The target is the UspA domain-containing protein from Desulfovibrionaceae.

Target sequence: MEIKRILLPVDGSKSSLTAAGEAASLANIFTADVLLVHCNEVFPNLKQHLDYAREVAKLSNEILGPARDILQDHNIRYVERVVDGSPAEEIAELARREKCDLIVMSSRGRTVLEGLLLGSVTQRVLKLAPCRVLVIPAGS

Starting binder, the first reference: MRLEVEIRMPNDPDDLDPEAYLARSGLDPDDPDYKEELQKAIIALLIAAFLYDDEYLERSDDPELRERFRRRFREVIERLEELEDEADQ

This is the structural model for those sequences.
């Protein structure tokens, strides 16, 4: 098994940062690159395009920043991506297009439903993914 | 607006060129959608610039490179404002 590119989706949750730590460890083991991605579902209601760009960047940085810090602390080569759209579909499409070998994600995200083992995004990624998916338990 | 932003800064601020990006994507300047796609490319560039200015350029040890990037970002902002003014006419 050769892992050259890991897709790491994050959503600002604590569990996604746990997954970021595991992705960084694996990237070190395999000398792999990480594609750090956030799928932005929050759209500021701003008419000025410059103000829109600033607000999107602010929101995205709040979510990406902690994961970026983890990757930097491990000296991982990474590229960041922000996409608009439905998370599971965008994650799967990015993995296919960027030829990722592994998706690393938490079992749950920001929206946690009591009693569920897997969040809805994670369940759908498992159905759509073009590559292996490593699911990191959300504090089991 | 549907956006995809890659946050990867080139080593040379002159490589921040939204028109060249569209040309590499195969979009002809005569395409009726060209102005809209150019606006999207500029907005994506500005999102990337705001993210990197906060994390990368503030910590750079090369103040000349920092000023060159900031000047290029200002040029890109002015280009967006021009496109918005043309759309209002």

Both the structures and the changes in binding described here are a model's predictions; none of them has been observed in an experiment.

## E55S

Glu55 sits on helix 2 of the binder, where it forms a salt bridge with the target's Arg68. The edit replaces this long, charged side chain with a small, polar one.

Adding E55S to the binder should make binding tighter, so the model predicts, and the edit is carried forward. Ser55 hydrogen-bonds to the target's Asn61 and Arg68 and rests against Arg68. Nearby, the binder's Tyr56 gains hydrogen bonds to the target's Tyr78 and Glu80. The wider set of polar contacts probably outweighs the lost salt bridge.

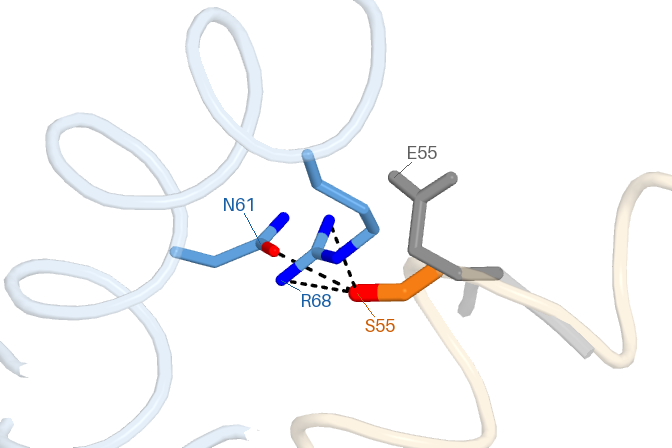
E55S in close-up, with the old side chain in gray, the new one in orange and the target's Asn61 and Arg68 in blue. Each close-up shows one of several predicted models, with close polar atoms joined by dashes; the text counts only contacts that most of the models share.

## E4D

Glu4 lies on the binder's first strand. It forms salt bridges with the target's Arg81 and Arg97 and also touches Val83. Asp keeps the negative charge on a shorter side chain.

Versus the reference, E4D is predicted to bind better, and it joins E55S in the new reference. Asp4 keeps all three contacts, and the binder's Ile43 now also reaches the target's Tyr52. Retaining the charge beside two arginines makes sense, but the contacts at position 4 don't show why the shorter acid is preferred.

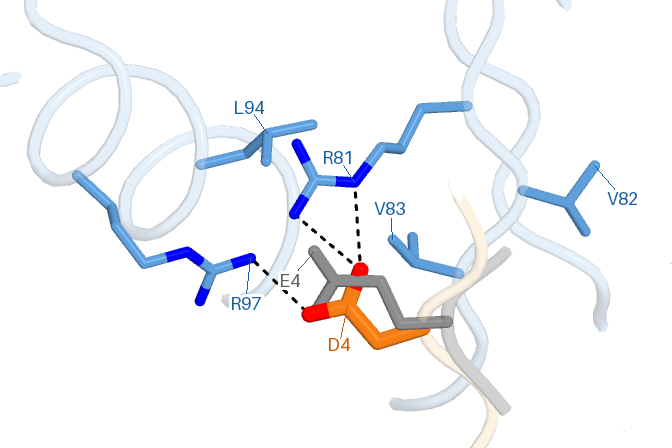
E4D in close-up, with the target's Arg81, Val82, Val83, Leu94 and Arg97.

## E6Q/F50Y

Two edits come together here. Glu6, on strand 1, lies against the target's Arg81, and Gln removes its charge. Phe50, on helix 2, nestles among the target's Leu50, Ala53 and Arg54, and Tyr adds a hydroxyl to its ring.

After E6Q/F50Y, the binder likely binds far more loosely, according to the model, so the reference stays. The model can't place either new side chain with confidence, so there are no new contacts to interpret. Losing a charge beside an arginine and adding a polar group to a greasy contact could each hurt, and this mutant can't separate them.

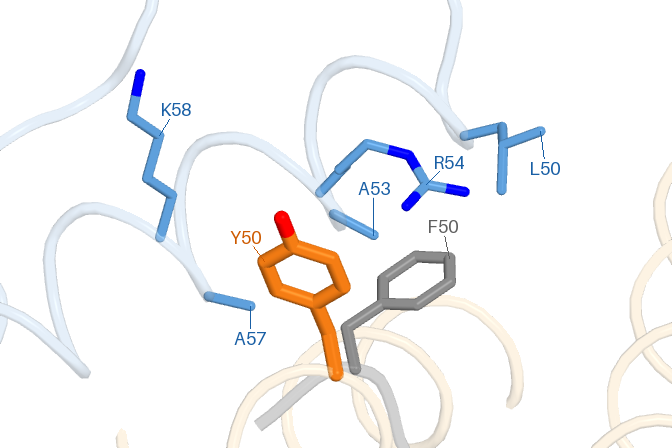
F50Y from the double mutant, laid onto the earlier design's pose, with the target's Leu50, Ala53, Arg54, Ala57 and Lys58.

## F50Y

Now the Phe50 edit is made alone. The starting contacts are the same: the ring lies against the target's Leu50, Ala53 and Arg54.

F50Y against the target: strongly unfavorable, by prediction, and the edit is dropped. Again, no reliable placement emerges for the binder. This single edit is enough to cause a large predicted loss, which leaves the effect of E6Q unknown. The likely problem is the added polar hydroxyl in a largely nonpolar setting.

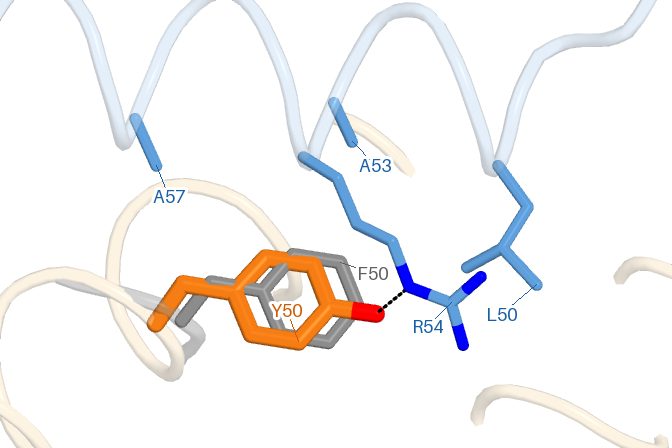
F50Y in close-up, with the target's Leu50, Ala53, Arg54 and Ala57.

## Y56M

Tyr56, on helix 2, rests on the target's Arg68 and hydrogen-bonds to Tyr78 and Glu80. Met is flexible and greasy, and its side chain has no hydroxyl.

Adding Y56M to the binder should make binding much weaker, in the model's estimate, and the reference is unchanged. Met56 holds no lasting contact with the target, and neighboring Ser55 loses its hydrogen bonds to Asn61 and Arg68. Met probably can't replace the polar contacts that Tyr makes.

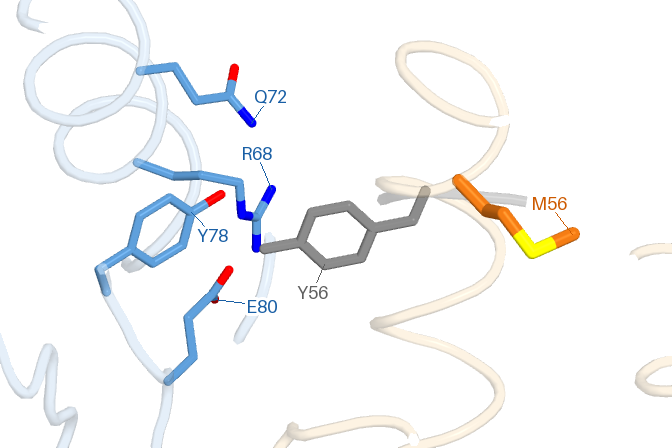
Y56M in close-up, with the target's Arg68, Gln72, Tyr78 and Glu80.

## L51M

Leu51 is a helix 2 residue that packs against the target's Ala57, Ser60 and Asn61. Met is also nonpolar, but longer and more flexible.

Versus the reference, L51M is predicted to bind much better, and it is carried forward. Met51 keeps the old contacts and adds Val82, while its backbone hydrogen-bonds to Asn61. The extra nonpolar reach may help, though these changes look small beside so large a predicted gain.

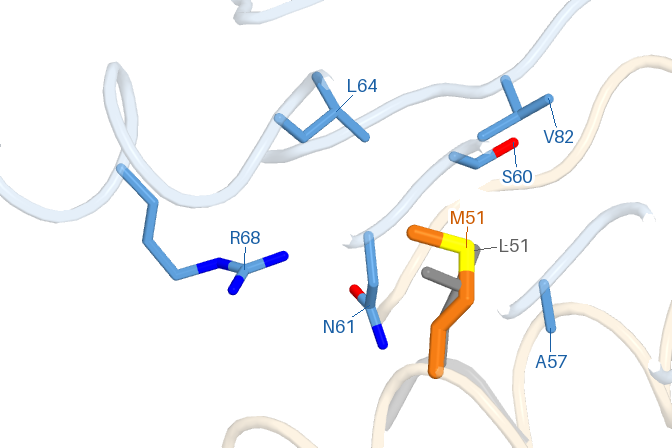
L51M in close-up, with the target's Ala57, Ser60, Asn61, Leu64, Arg68 and Val82.

## L3K/I47L

Leu3, in the loop before strand 1, packs on the target's Asp84 and pairs with it through backbone hydrogen bonds. Ile47, on helix 2, packs on Ala53, Val56 and Ala57. The edits put a positive charge at position 3 and a differently branched nonpolar side chain at position 47.

After L3K/I47L, the binder likely binds far more loosely, the model suggests, and both edits are left out. Neither new residue has a dependable position. Lys could in principle suit an aspartate, but no such benefit appears, and the damage can't be assigned to one edit.

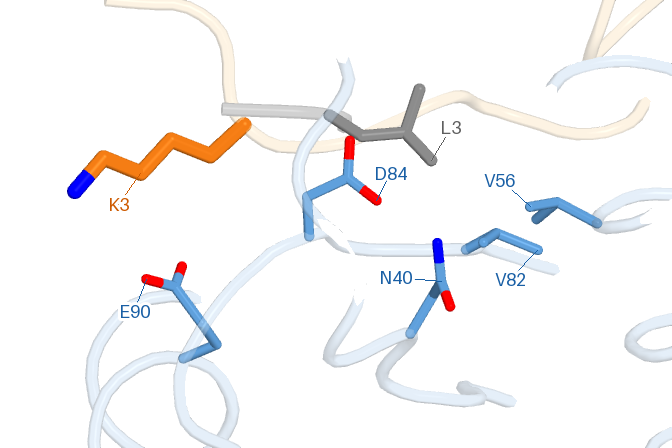
L3K from the double mutant, with the target's Asn40, Val56, Val82, Asp84 and Glu90.

## F50L

Position 50 is edited again, this time to Leu, which is nonpolar but not aromatic. In the reference, Phe50 covers the target's Leu50, Ala53, Arg54 and Ala57.

F50L against the target: unfavorable, by prediction, so Phe50 stays. The binder's new Leu still packs on Ala53, Arg54 and Ala57 but no longer touches the target's Leu50. The smaller side chain probably covers less of this nonpolar surface.

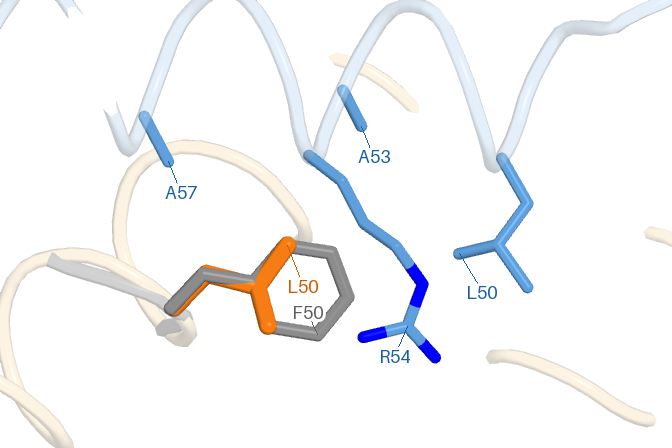
F50L in close-up, with the target's Leu50, Ala53, Arg54 and Ala57.

## R8K

Arg8 lies in a loop just past strand 1 and only grazes the target's Val79. Lys keeps the positive charge.

Adding R8K to the binder should make binding no different, as modelled, and the reference keeps Arg8. Lys8 has no lasting contact with the target. With so little contact to lose and the charge unchanged, a neutral result is reasonable.

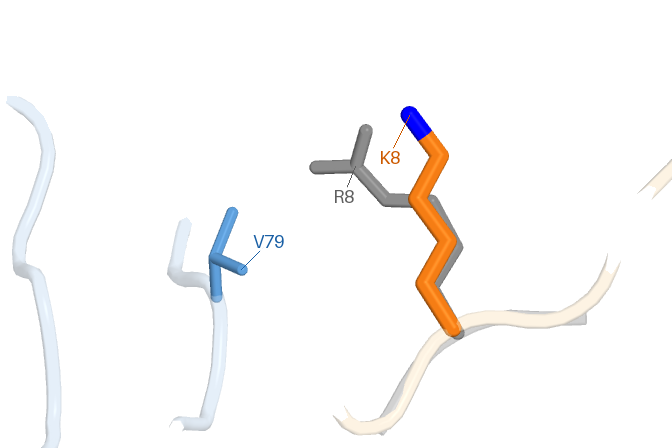
R8K in close-up, with the target's Val79.

## E84T

Glu84, on helix 3, hydrogen-bonds to the target's His49. Thr is shorter and uncharged but still polar.

Versus the reference, E84T is predicted to bind much worse, and it is not kept. Thr84 packs on His49 without the hydrogen bond. Elsewhere, Ser55 loses its bond to Arg68 and Ile77 its contact with the target's Leu50, while the binder's Glu81 moves onto Leu50. Losing the acid's polar contact with His49 may be part of the cause.

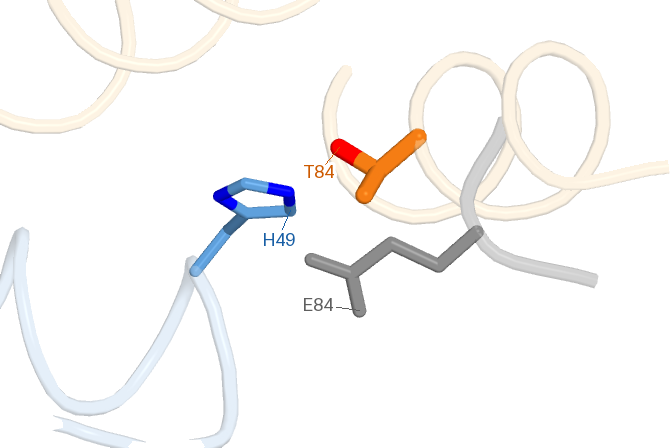
E84T with the old binder laid onto the new pose, and the target's His49.

## L3A

Here position 3 is edited alone. Leu3 packs on the target's Asp84 and forms backbone hydrogen bonds with it; Ala trims the side chain to a methyl group.

After L3A, the binder likely binds more loosely, the model indicates, and Leu3 remains. Ala3 loses its contacts, as does Arg2 its salt bridge with Glu90. Asp4 gives up Arg81 and Val83. Glu6 gains a salt bridge with Arg97 but comes close to the like-charged Glu98, and Ile7 now pairs with Val82. The smaller nonpolar side chain probably anchors this edge less well.

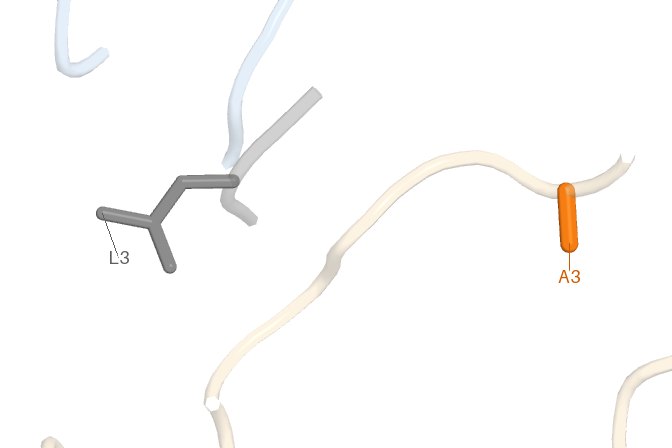
L3A with the old binder laid onto the new pose, where no target residue is close enough to be drawn.

## D4E/R59L

D4E restores the starting residue at position 4, where Asp4 bridges the target's Arg81 and Arg97 and touches Val83. R59L changes a helix 2 arginine that brushes the target's Asp69 and Gln72 into a nonpolar residue.

D4E/R59L against the target: strongly unfavorable, by prediction, and neither edit is adopted. Glu4 keeps both salt bridges, while Leu59 has no stable contact. Hydrogen bonds from Leu3 to Asp84, Gln39 to His49 and Ser55 to Asn61 disappear. The earlier E4D result suggests that D4E contributes, but the share due to R59L is unknown.

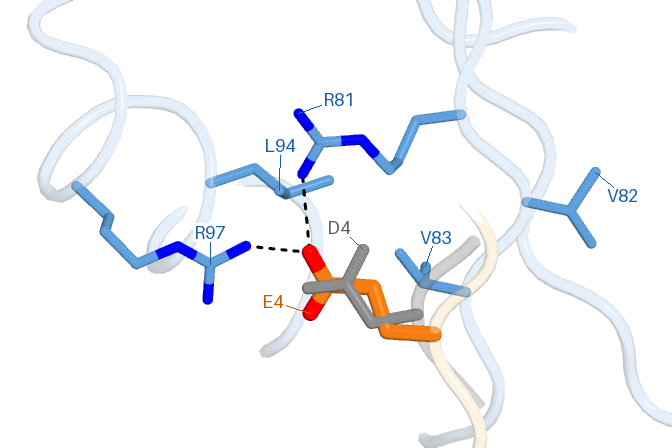
D4E from the double mutant, with the target's Arg81, Val82, Val83, Leu94 and Arg97.

## E84D

At position 84, Glu hydrogen-bonds to the target's His49. Asp preserves the charge but is shorter.

Adding E84D to the binder should make binding much weaker, the model predicts, so Glu84 stays. Yet Asp84 of the binder still hydrogen-bonds to His49 and packs on it, and Leu80 gains contact with the same residue. The contacts don't explain this loss; side-chain length may matter in a way they don't capture.

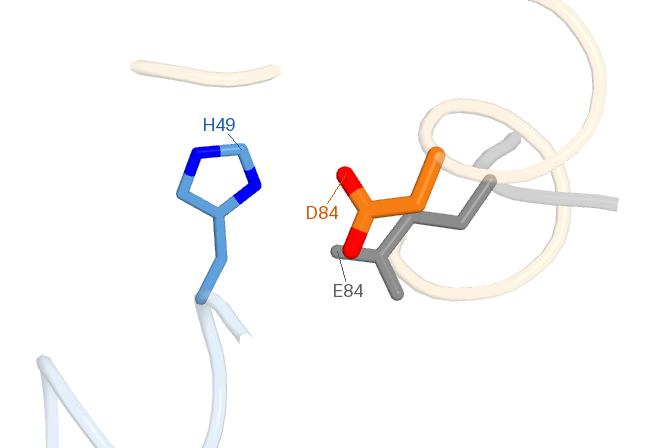
E84D in close-up, with the target's His49.

## I47G

Ile47 packs on the target's Ala53, Val56 and Ala57 from helix 2. Gly removes the side chain altogether.

Versus the reference, I47G is predicted to bind much worse, and it is rejected. The model gives no trustworthy position for the mutant. The simplest inference is that the interface misses the nonpolar side chain; Gly can also loosen a helix.

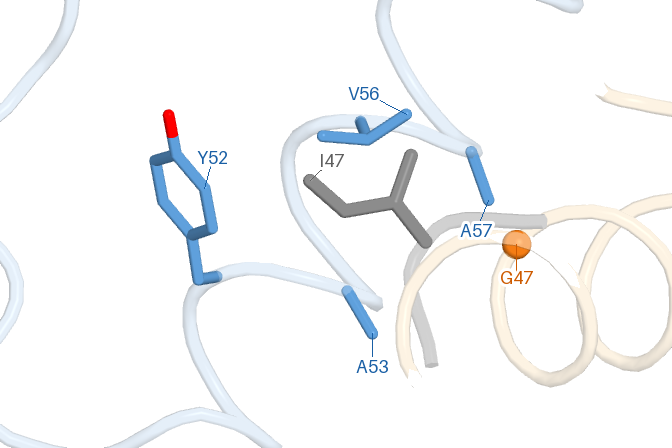
I47G in close-up, with the target's Tyr52, Ala53, Val56 and Ala57.

## V5K

Val5, on strand 1, pairs with the target's Val82 through backbone hydrogen bonds. Lys brings a long, positively charged side chain.

After V5K, the binder likely binds far more loosely, in the model's view, and Val5 is retained. The pairing with Val82 is gone, and Lys5 makes only slight contact with Val82 and Asp84. Arg2, Leu3 and Asp4 also lose bonds to the target, while Met1 reaches His49 and Glu6 reaches Arg97, close to Glu98. A bulky charge probably fits poorly at this position.

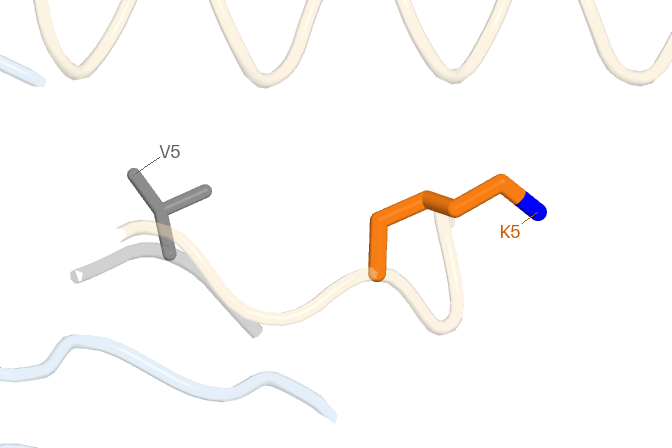
V5K with the old binder laid onto the new pose, where no target residue is close enough to be drawn.

## S55E

This edit returns position 55 to its starting residue. Ser55 hydrogen-bonds to the target's Asn61 and Arg68; Glu is longer and charged.

S55E against the target: unfavorable, by prediction, in line with the first mutant, and Ser55 stays. Glu55 regains the salt bridge with Arg68 but loses Asn61, and Leu3 loses a backbone hydrogen bond to Asp84. One strong charge pair seems to be worth less here than the pair of polar contacts.

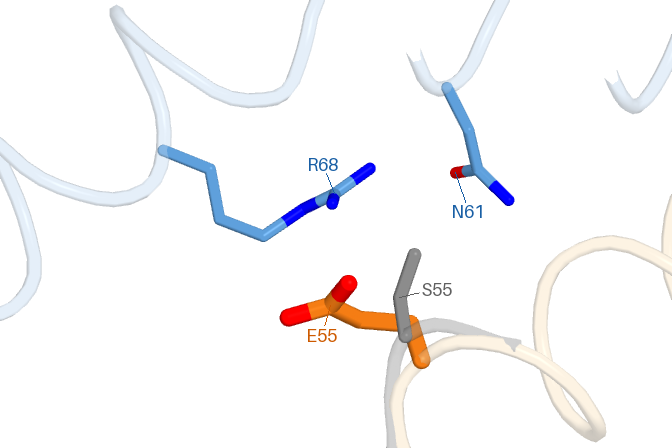
S55E in close-up, with the target's Asn61 and Arg68.

## E84A

Once more Glu84, the hydrogen-bonding partner of the target's His49, is edited. Ala removes both the charge and most of the side chain.

Adding E84A to the binder should make binding much weaker, by the model's reckoning, and the edit is discarded. Ala84 makes no lasting contact, and the binder's Gln39 also loses its hydrogen bond to His49. The loss of polar contacts with His49 is a plausible cause.

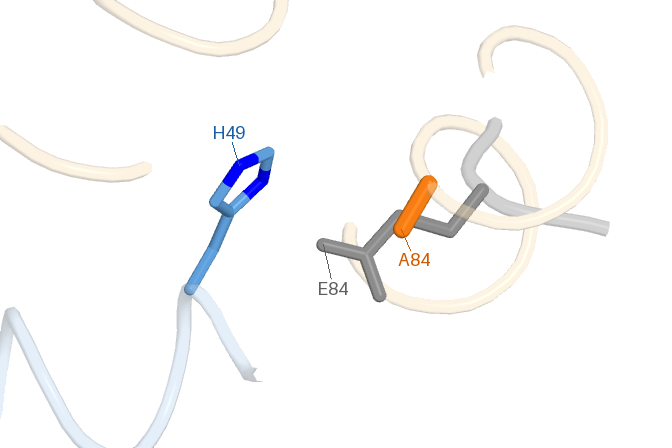
E84A in close-up, with the target's His49.

## I43L

Ile43, on helix 2, packs on the target's His49 and Tyr52. Leu is the same size but branches differently.

Versus the reference, I43L is predicted to bind much worse, so Ile43 remains. Leu43 keeps His49 but trades Tyr52 for Ala53, and Gln39 again loses its bond to His49. Since size and polarity hardly change, the shape of the side chain probably matters.

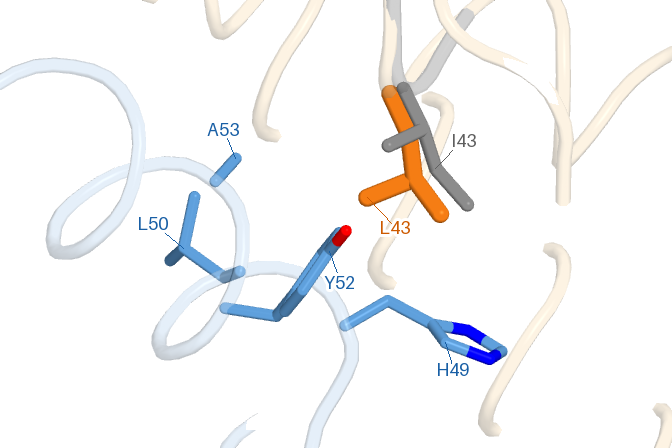
I43L in close-up, with the target's His49, Leu50, Tyr52 and Ala53.

## M51I/D54E

Met51 packs on the target's Ala57, Ser60, Asn61 and Val82, with a backbone hydrogen bond to Asn61. Asp54, one turn along helix 2, also hydrogen-bonds to Asn61. The edits place a branched nonpolar residue at 51 and a longer acid at 54.

After M51I/D54E, the binder likely binds tighter, the model predicts, and both edits are carried forward. Ile51 touches only Ala57 and Asn61, while Glu54 keeps its bond to Asn61. Leu80 gains His49, and Leu3 loses one backbone bond to Asp84. The contacts don't clearly explain the gain or show which edit provides it.

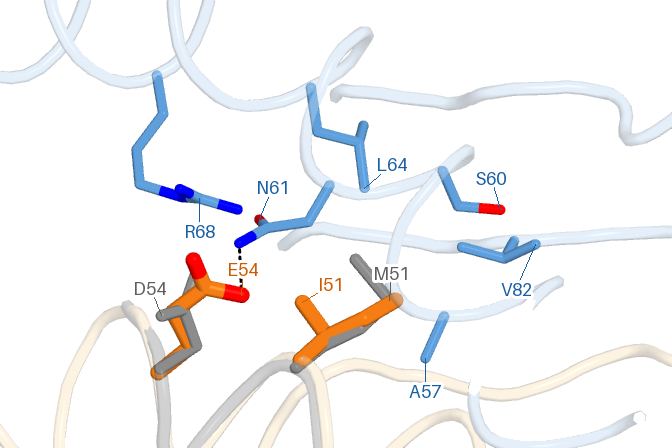
M51I/D54E in close-up, with the target's Ala57, Ser60, Asn61, Leu64, Arg68 and Val82.

## The final design

This last mutant is the best of the run. It differs from the starting binder by E4D, L51I, D54E and E55S, and its predicted binding is far better.

Final design: MRLDVEIRMPNDPDDLDPEAYLARSGLDPDDPDYKEELQKAIIALLIAAFIYDESYLERSDDPELRERFRRRFREVIERLEELEDEADQ

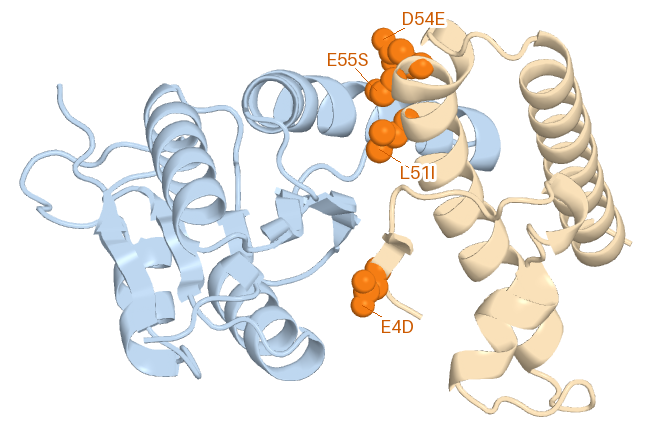
The whole final complex, with the target in pale blue, the binder in pale orange and the side chains that differ from the start as orange spheres.

## What this target wants from a binder

The predictions favor a nonpolar face on helix 2 against the target's helical surface from His49 to Asn61. Position 50 needs a large aromatic side chain without a hydroxyl: both Tyr and Leu do worse than Phe. Ile suits position 43, and position 47 needs a nonpolar side chain; Gly fails there, while Leu was tried only alongside L3K. Position 51 accepts Leu, Met or Ile, with Met clearly ahead of Leu and Ile favored only in company with D54E.

Around that face, specific polar groups matter. Ser55 is preferred to Glu beside Asn61 and Arg68, and Tyr56 should keep its hydroxyl near Tyr78 and Glu80. Glu84 is best left alone opposite His49, since Thr, Asp and Ala all cost a great deal, although the contacts don't fully say why.

Along the binder's first strand, the predictions favor a short acid at position 4 facing Arg81 and Arg97, Val at position 5 and Leu at position 3. Ala at 3 and Lys at 5 both weaken predicted binding; Lys at 3 was tested only with I47L. Position 8 matters little, at least between Arg and Lys. The main things to avoid are polar additions to the nonpolar face, a bulky charge at position 5, and the assumption that similar residues are interchangeable.